# Nanobody design against an Actinomycetes DUF86 domain-containing protein

The starting design was a 122-residue nanobody (VHH) modelled against a DUF86 domain-containing protein from Actinomycetes. All structures and binding effects described here were computed, not measured. Numbering runs sequentially along each chain, without an antibody scheme.

Target: MNDRDERSLREIVRLCDDGARLAGRGHEWYVSDDLNTPGLAAESIIIKIGENVARLSDETTAVSPQVPWSSIKRMRDRLAHHYEATDYDAVWATISIDLPRVRAEIAPLLPESPNG

Starting nanobody: DVQLVESGGGSVQAGGSLRLSCAASGRTISWYYMAWFRQAPGKEREFVVAIDGDDGSTSYADSVKGRFTISVDNAKDTVYLQMNSLKPEDTAVYYCAATALLSDPRTGPTYWGLGTQVTVSS

Here is the predicted structure of the unmutated complex.
Amino acid sequence: MNDRDERSLREIVRLCDDGARLAGRGHEWYVSDDLNTPGLAAESIIIKIGENVARLSDETTAVSPQVPWSSIKRMRDRLAHHYEATDYDAVWATISIDLPRVRAEIAPLLPESPNG
Amino acid sequence: DVQLVESGGGSVQAGGSLRLSCAASGRTISWYYMAWFRQAPGKEREFVVAIDGDDGSTSYADSVKGRFTISVDNAKDTVYLQMNSLKPEDTAVYYCAATALLSDPRTGPTYWGLGTQVTVSS
């Protein structure tokens, strides 16, 4: 794995952790804001994760085919295009359910895992 | 939250057809993987079919391939299951399910409908 892929993977893990902190404030908080600030923040996290996934080499993504690499990139495209009104309940499900699992699947790819 | 309402269940003779509908009230189904599951009496709930809300691709359980077809009407936020060549072993409660976009629709549905009964008589 080259240095660029390693940096992208570390950024994805950091962004998943940001998503977990946002989700940790709870769904009641998430839906309570008049300006939808939590939803926009969650959306930005998912878009940035997708940008980092798009930069990964095929060699790196092939190591862990169980990670939904293509779905992550397509969700970034959906959110960035705003073609349809964004479903912020789907965004909540992504940060609260999907990102913790994605994080757990990506972290072992990092060559300096503290498992050492 | 996604609310899922199934309809179209009923009784039919073996070899017959039924069409199930699942309306996703107030939500855009393209933001989810939509799926059908079924549960026969005394058995575990099993995956039947899913459709990827992003690219429309489908995945069928082997037991229903060639007989069942999933489709969507995005304008109505409705998913359909066309069931042809029905067999007594297709008798079950059929559930519509929605899965968060990055989860596996076979194992990780987030939202479930209440189910609709399908009975196939020999």
């Amino acid at each position: 794995m080259n240095d660029r892929d390693e940096r992208s993977l570390r950024e994805i893990v950091r962004l998943c952790d940001d998503g977990a902190r946002l989700a940790g404030r709870g769904h009641e908080w998430y839906v309570s804001d008049d300006l939808n600030t939590p939803g926009l923040a969650a959306e930005s996290i998912i878009i940035k994760i997708g940008e980092n996934v798009a930069r990964l080499s095929d060699e790196t993504t092939a190591v862990s085919p169980q990670v939904p690499w293509s779905s992550i990139k397509r969700m970034r495209d959906r959110l960035a295009h705003h073609y349809e009104a964004t479903d912020y309940d789907a965004v909540w499900a992504t940060i609260s359910i999907d990102l913790p699992r994605v994080r757990a699947e990506i972290a072992p790819l990092l060559p300096e895992s503290p498992n050492g | 939250d996604v609310q899922l309402v199934e309809s179209g269940g009923g009784s039919v003779q073996a070899g017959g057809s039924l069409r199930l509908s699942c309306a996703a009230s107030g939500r855009t189904i393209s933001w989810y993987y939509m799926a059908w599951f079924r549960q026969a009496p005394g058995k575990e709930r099993e995956f039947v079919v899913a459709i990827d809300g992003d690219d429309g691709s489908t995945s069928y359980a082997d037991s229903v391939k060639g007989r069942f077809t999933i489709s969507v009407d995005n304008a109505k936020d409705t998913v359909y299951l066309q069931m042809n060549s029905l067999k007594p072993e297709d008798t079950a409660v059929y559930y519509c399910a929605a899965t968060a976009l990055l989860s596996d629709p076979r194992t990780g549905p987030t939202y479930w409908g209440l189910g609709t009964q399908v009975t196939v008589s020999s």

The nanobody sat across a largely helical surface. In CDR1, Trp31 lay against the target's Met75, Arg78, Leu79 and the loop around Asp87, while Arg27 paired with target Asp89. CDR2 aspartates formed salt bridges with target Arg74 and Arg78, and CDR3 reached from target Ser71 to Arg101. Each mutant was made from, and compared with, the best design so far, called the parent sequence.

## Tyr33Lys, Ala100Ser, Leu101Ser, Leu102Pro

Tyr33 and Leu101 only grazed the target, and Ala100 rested on its Ala93. Leu102 packed against target Ser71, Ile72, Thr94 and Asp98, with a backbone hydrogen bond to Arg101. The mutant was a predicted loss, and no reliable pose emerged. Proline may have distorted CDR3, but the changes could not be separated.

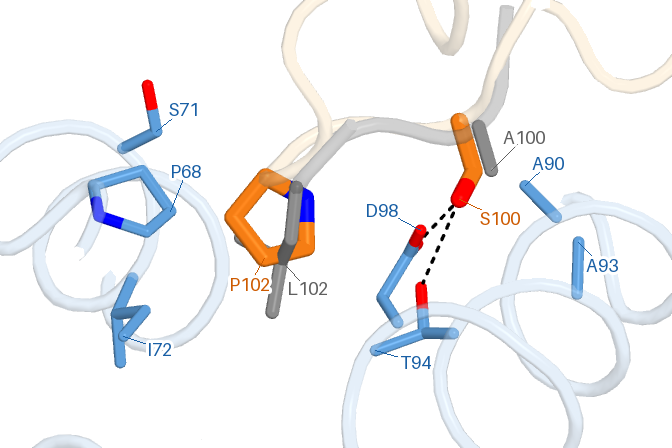
Leu102Pro and Ala100Ser near target Ile72, Ala93 and Asp98, with old side chains gray, new ones orange and target residues blue. Here and below, any dashes link polar atoms that lie close in one sampled model; the text follows the consensus of the predictions, so the two can differ.

## Ser103Leu

Ser103 hydrogen-bonded to the target's Asp98. With leucine there, the nanobody was expected to be a weaker binder. Its placement became uncertain, plausibly because a nonpolar side chain cannot replace a hydroxyl beside a carboxylate.

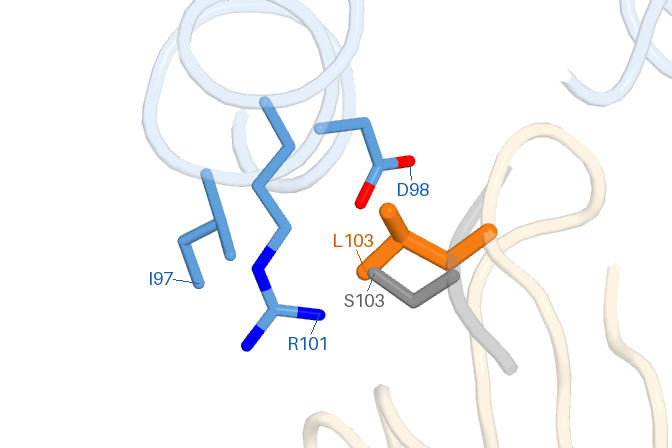
Ser103Leu beside target Ile97, Asp98 and Arg101.

## Tyr32Trp

Tyr32 packed against and hydrogen-bonded to the target's Asp87 and Ala90. Tryptophan brought a predicted gain and entered the parent sequence. It kept a hydrogen bond to Asp87 and lay across target Asp89, Ala90 and Ala93. The broader ring probably covered these small alanines better while still offering a donor.

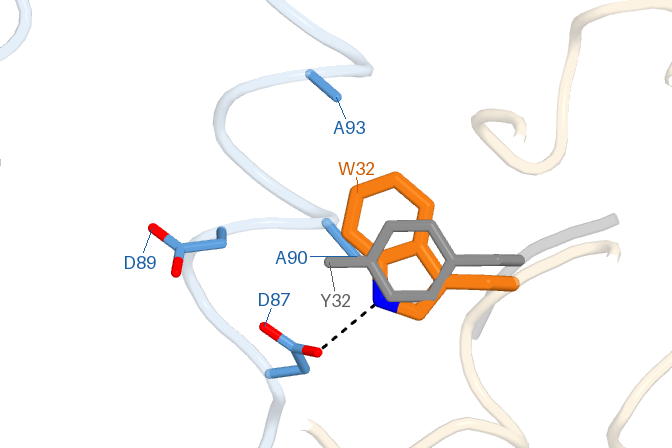
Tyr32Trp with target Asp87, Asp89, Ala90 and Ala93.

## Arg27Tyr, Thr28Ile, Leu101Trp, Leu102Tyr

Arg27 formed a salt bridge with target Asp89, and Thr28 brushed Asp87. Leu101 leaned on target Met75, and Leu102 occupied the patch around Ile72. The result was a large predicted loss, with no dependable binding mode. The missing charge or crowding by aromatics in CDR3 could have been responsible.

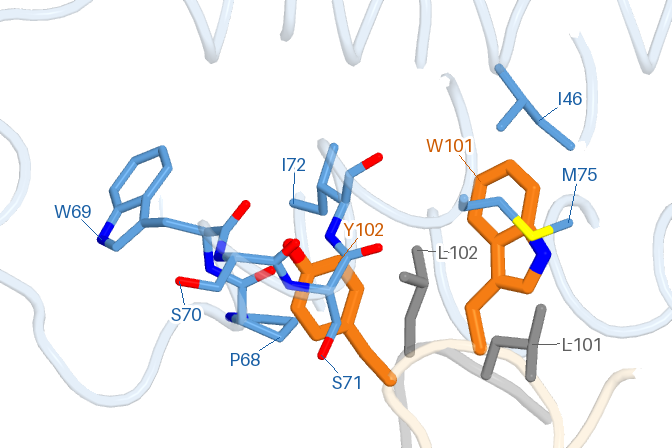
Leu102Tyr and Leu101Trp, overlaid on the parent's pose, near target Ser71, Ile72 and Met75.

## Ala100Phe

Ala100 made only slight contact with the target's Ala93 and Asp98. This mutant was expected to be a much weaker binder. Phenylalanine reached target Ala93 and Ile97, but the nanobody's Trp32 lost its packing on Asp89 and Ala93, suggesting that the rings competed for space.

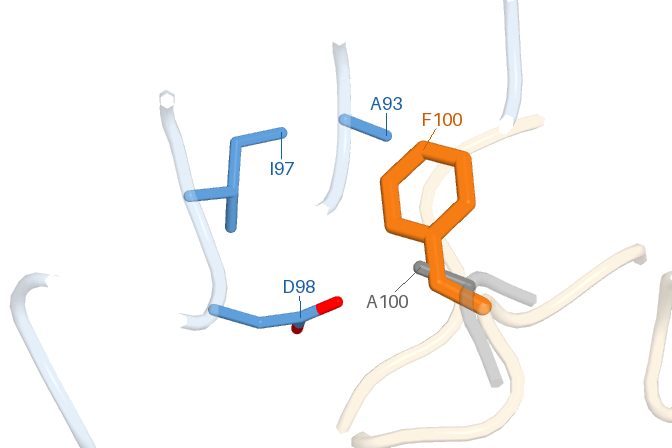
Ala100Phe near target Ala93, Ile97 and Asp98.

## Ala100Thr

The same alanine, loosely adjoining target Ala93 and Asp98, became threonine. A large predicted gain followed, and the change was carried forward. Thr100 packed on both residues and hydrogen-bonded to Asp98, apparently filling a small gap while satisfying the carboxylate. Elsewhere, the nanobody's Thr28 gained a backbone hydrogen bond to target Asp87, Asp54 packed on Arg74, and Leu102 reached Met75.

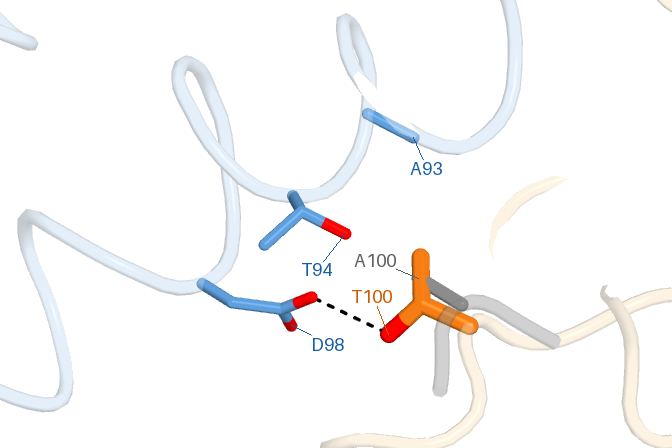
Ala100Thr with target Ala93, Thr94 and Asp98.

## Arg27Phe, Thr28Arg, Asp52Glu, Ser103Tyr

Arg27 now paired with target Asp87 and Asp89, and the Thr28 backbone bonded to Asp87. Asp52 paired with target Arg74, while Ser103 hydrogen-bonded to Asp98 and Arg101. Together the changes gave a predicted loss. Arg28 and Glu52 preserved their predecessors' interactions, and Tyr103 packed widely and bonded to target Glu105. This probably failed to offset the lost salt bridges at 27 and the lost hydrogen bonds from Ser103 and the Leu102 backbone.

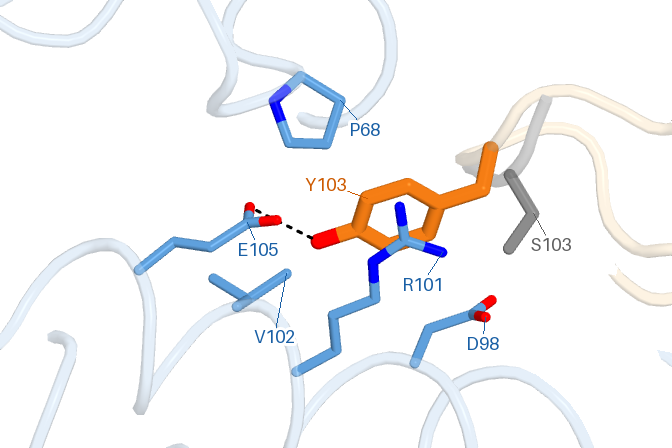
Ser103Tyr among target Pro68, Asp98, Arg101 and Glu105.

## Arg27Asp, Thr28Ser, Thr100Ile, Thr110Asp

Arg27 and Thr28 held the target's acidic Asp87/Asp89 patch, Thr100 bonded to Asp98, and Thr110 skimmed Ile97. The mutant was expected to be a far weaker binder and could not be docked with confidence. Likely contributors were a negative charge facing the aspartates and the missing hydroxyl at 100.

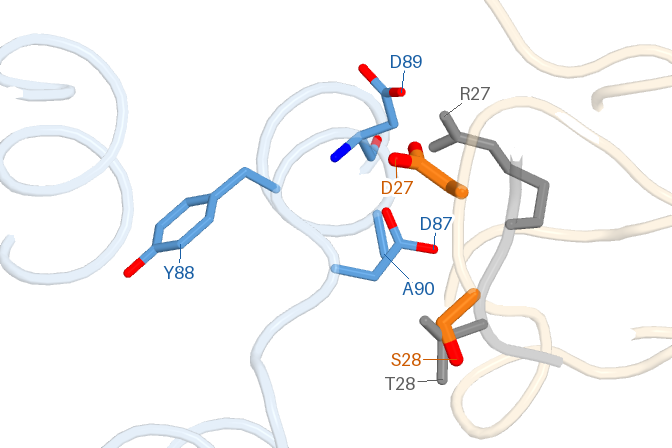
Arg27Asp and Thr28Ser, overlaid on the parent's pose, near target Asp87 and Asp89.

## Trp31Asn, Trp32Arg, Asp54Tyr, Thr110Met

Trp31 and Trp32 together covered the target from Met75 to Ala93. Asp54 paired with target Arg74 and Arg78, and Thr110 lay at the edge of Ile97. The predicted loss was large. The pose shifted, Asn31 and Arg32 hardly met the target, Tyr54 packed on Arg78 without a salt bridge, and Met110 made no lasting contact. Removing both indole rings probably cost much of the buried surface.

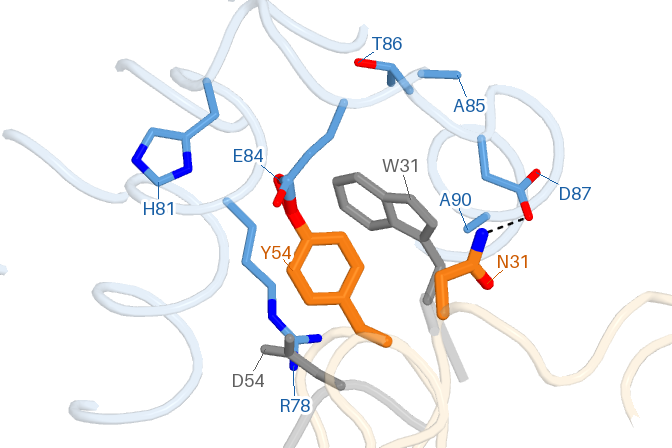
Trp31Asn and Asp54Tyr near target Arg78, Thr86 and Asp87.

## Ser30Asp, Trp31Lys, Thr100Asn, Leu102Lys

Ser30 hydrogen-bonded to target Arg78 and Glu84, and Thr100 to Asp98. Trp31 and Leu102 packed on either side of target Met75. A much weaker binder was expected from this combination, for which no convincing pose was found. The lysines may have suited these partly nonpolar sites poorly, especially with target arginines nearby.

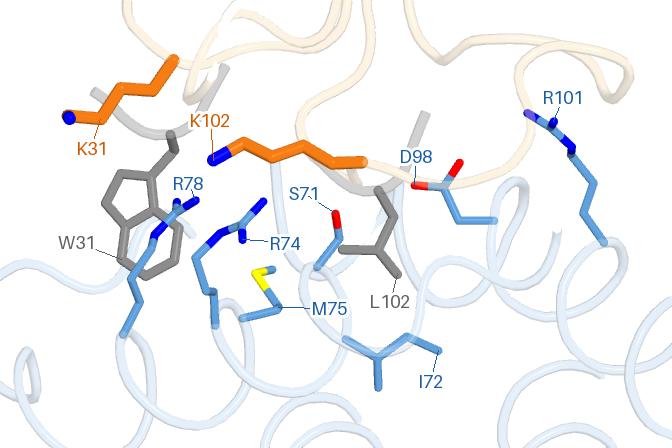
Leu102Lys and Trp31Lys near target Ile72, Met75, Arg78 and Arg101.

## Thr28Lys, Ser30Gly, Tyr33Asn, Asp55Gly

Thr28 and Ser30 made backbone hydrogen bonds to target Asp87 and Arg78, respectively, and Ser30 also bonded to Glu84. Tyr33 grazed target Arg74, with which Asp55 formed a salt bridge. The mutant was expected to be a stronger binder and became the parent sequence.

Both backbone bonds survived, and Lys28 added packing on target Ala85 and Asp87. Asn33 and Gly55 made no steady contact, and the Glu84 bond and the salt bridges from Asp52 and Asp55 disappeared. Lysine may have suited the acidic loop, but no single change could be credited.

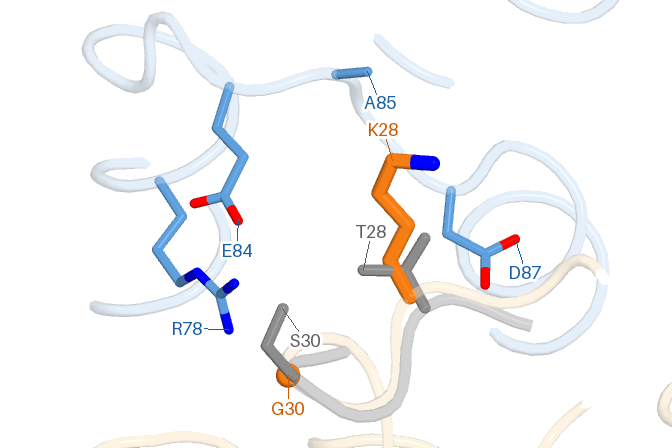
Thr28Lys and Ser30Gly with target Arg78, Glu84, Ala85 and Asp87.

## Thr99Ile

Thr99 had no persistent contact with the target. Predicted binding was essentially unchanged, and the parent sequence was kept. Isoleucine also stayed clear of the target, which probably explained the neutral result.

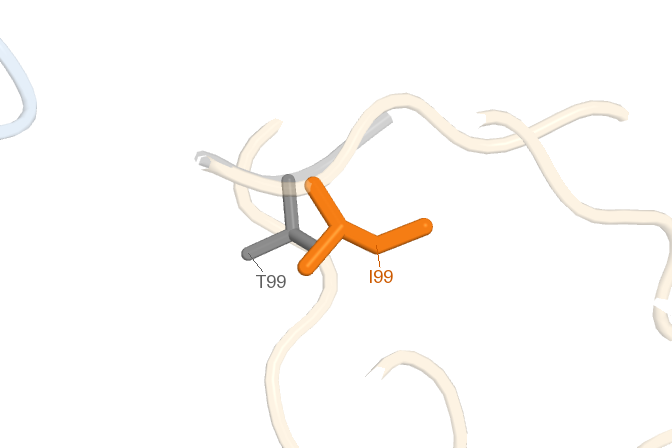
Thr99Ile, with no target residue close enough to draw.

## Lys28Asp, Gly30Ala, Thr100Tyr, Leu102Asp

Lys28 and Gly30 engaged target Asp87 and Arg78, Thr100 bonded to Asp98, and Leu102 packed between Ile72 and Asp98. These changes produced a large predicted loss and left the pose unresolved. Both new aspartates would have faced target carboxylates, and tyrosine may have crowded position 100, as phenylalanine seemed to.

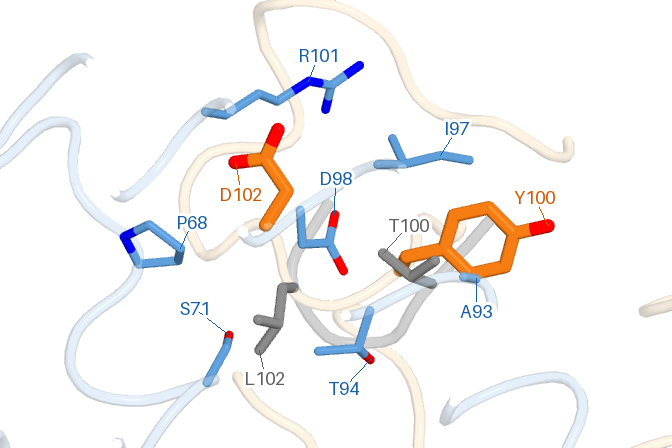
Leu102Asp and Thr100Tyr near target Ser71, Ala93, Asp98 and Arg101.

## Pro109Val

Pro109 did not touch the target consistently. The valine mutant was expected to bind about as well as the parent sequence and was not adopted. Val109 likewise stayed off the interface, and the nanobody's Lys28 lost its packing on target Asp87 at no evident cost.

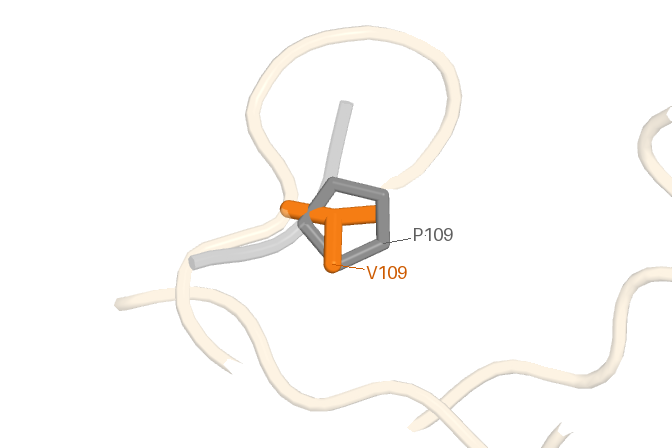
Pro109Val, with no target residue within drawing range.

## Trp31Leu

Trp31 packed against the target's Arg78, Leu79, Thr86 and Asp87. Leucine gave a predicted loss. It occupied much the same site, adding target Met75 and Ala90 but missing Thr86. The nanobody's Lys28 lost its packing and Asp54 its salt bridge, although Asp52 and Leu101 gained polar contacts. The contacts did not clearly explain the result, but the larger ring may have supported CDR1 better.

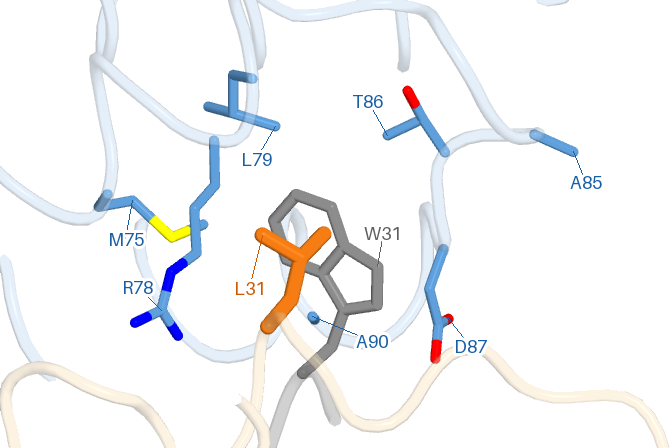
Trp31Leu among target Met75, Arg78, Leu79, Thr86 and Asp87.

## Thr100Pro

Thr100 packed on target Ala93 and Asp98 and hydrogen-bonded to the latter. The proline mutant was expected to be a weaker binder. Pro100 retained only the Ala93 contact, and a new bond from the Leu102 backbone to Asp98 apparently did not make up for the hydroxyl.

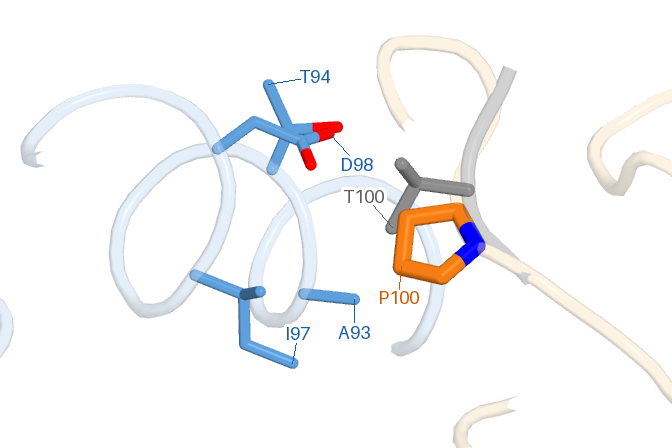
Thr100Pro with target Ala93, Thr94, Ile97 and Asp98.

## What the predictions favored

The best design carried Thr28Lys, Ser30Gly, Tyr32Trp, Tyr33Asn, Asp55Gly and Ala100Thr. It had a confidently modelled interface and was expected to be a much stronger binder than the starting design.

Final nanobody: DVQLVESGGGSVQAGGSLRLSCAASGRKIGWWNMAWFRQAPGKEREFVVAIDGDGGSTSYADSVKGRFTISVDNAKDTVYLQMNSLKPEDTAVYYCAATTLLSDPRTGPTYWGLGTQVTVSS

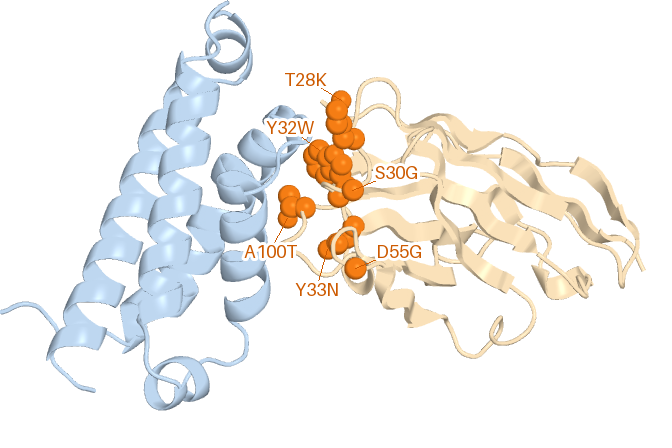
The final complex, with the target pale blue, the nanobody pale orange and side chains that differ from the start as orange spheres.

Single changes gave the clearest guidance. The predictions favored tryptophan at nanobody position 31, against target Arg78 and Leu79, and at 32, over Ala90 and Ala93. Around target Asp98 they favored small hydroxyl-bearing side chains, Thr100 and Ser103.

Arg27 and Lys28 beside the target's Asp87/Asp89 patch, and Leu102 against Ile72 and Met75, also carried the modelled interface, though these positions were only varied in combinations. Asp54 kept a salt bridge to target Arg74, while those from Asp52 and Asp55 appeared dispensable. Positions 99 and 109 tolerated the hydrophobic replacements tried.

The predictions argued against an aromatic ring or proline at 100, and against leucine at 31 or 103. More tentatively, they disfavored acidic residues facing the target's aspartates and replacing Leu102 with a charged, aromatic or proline residue.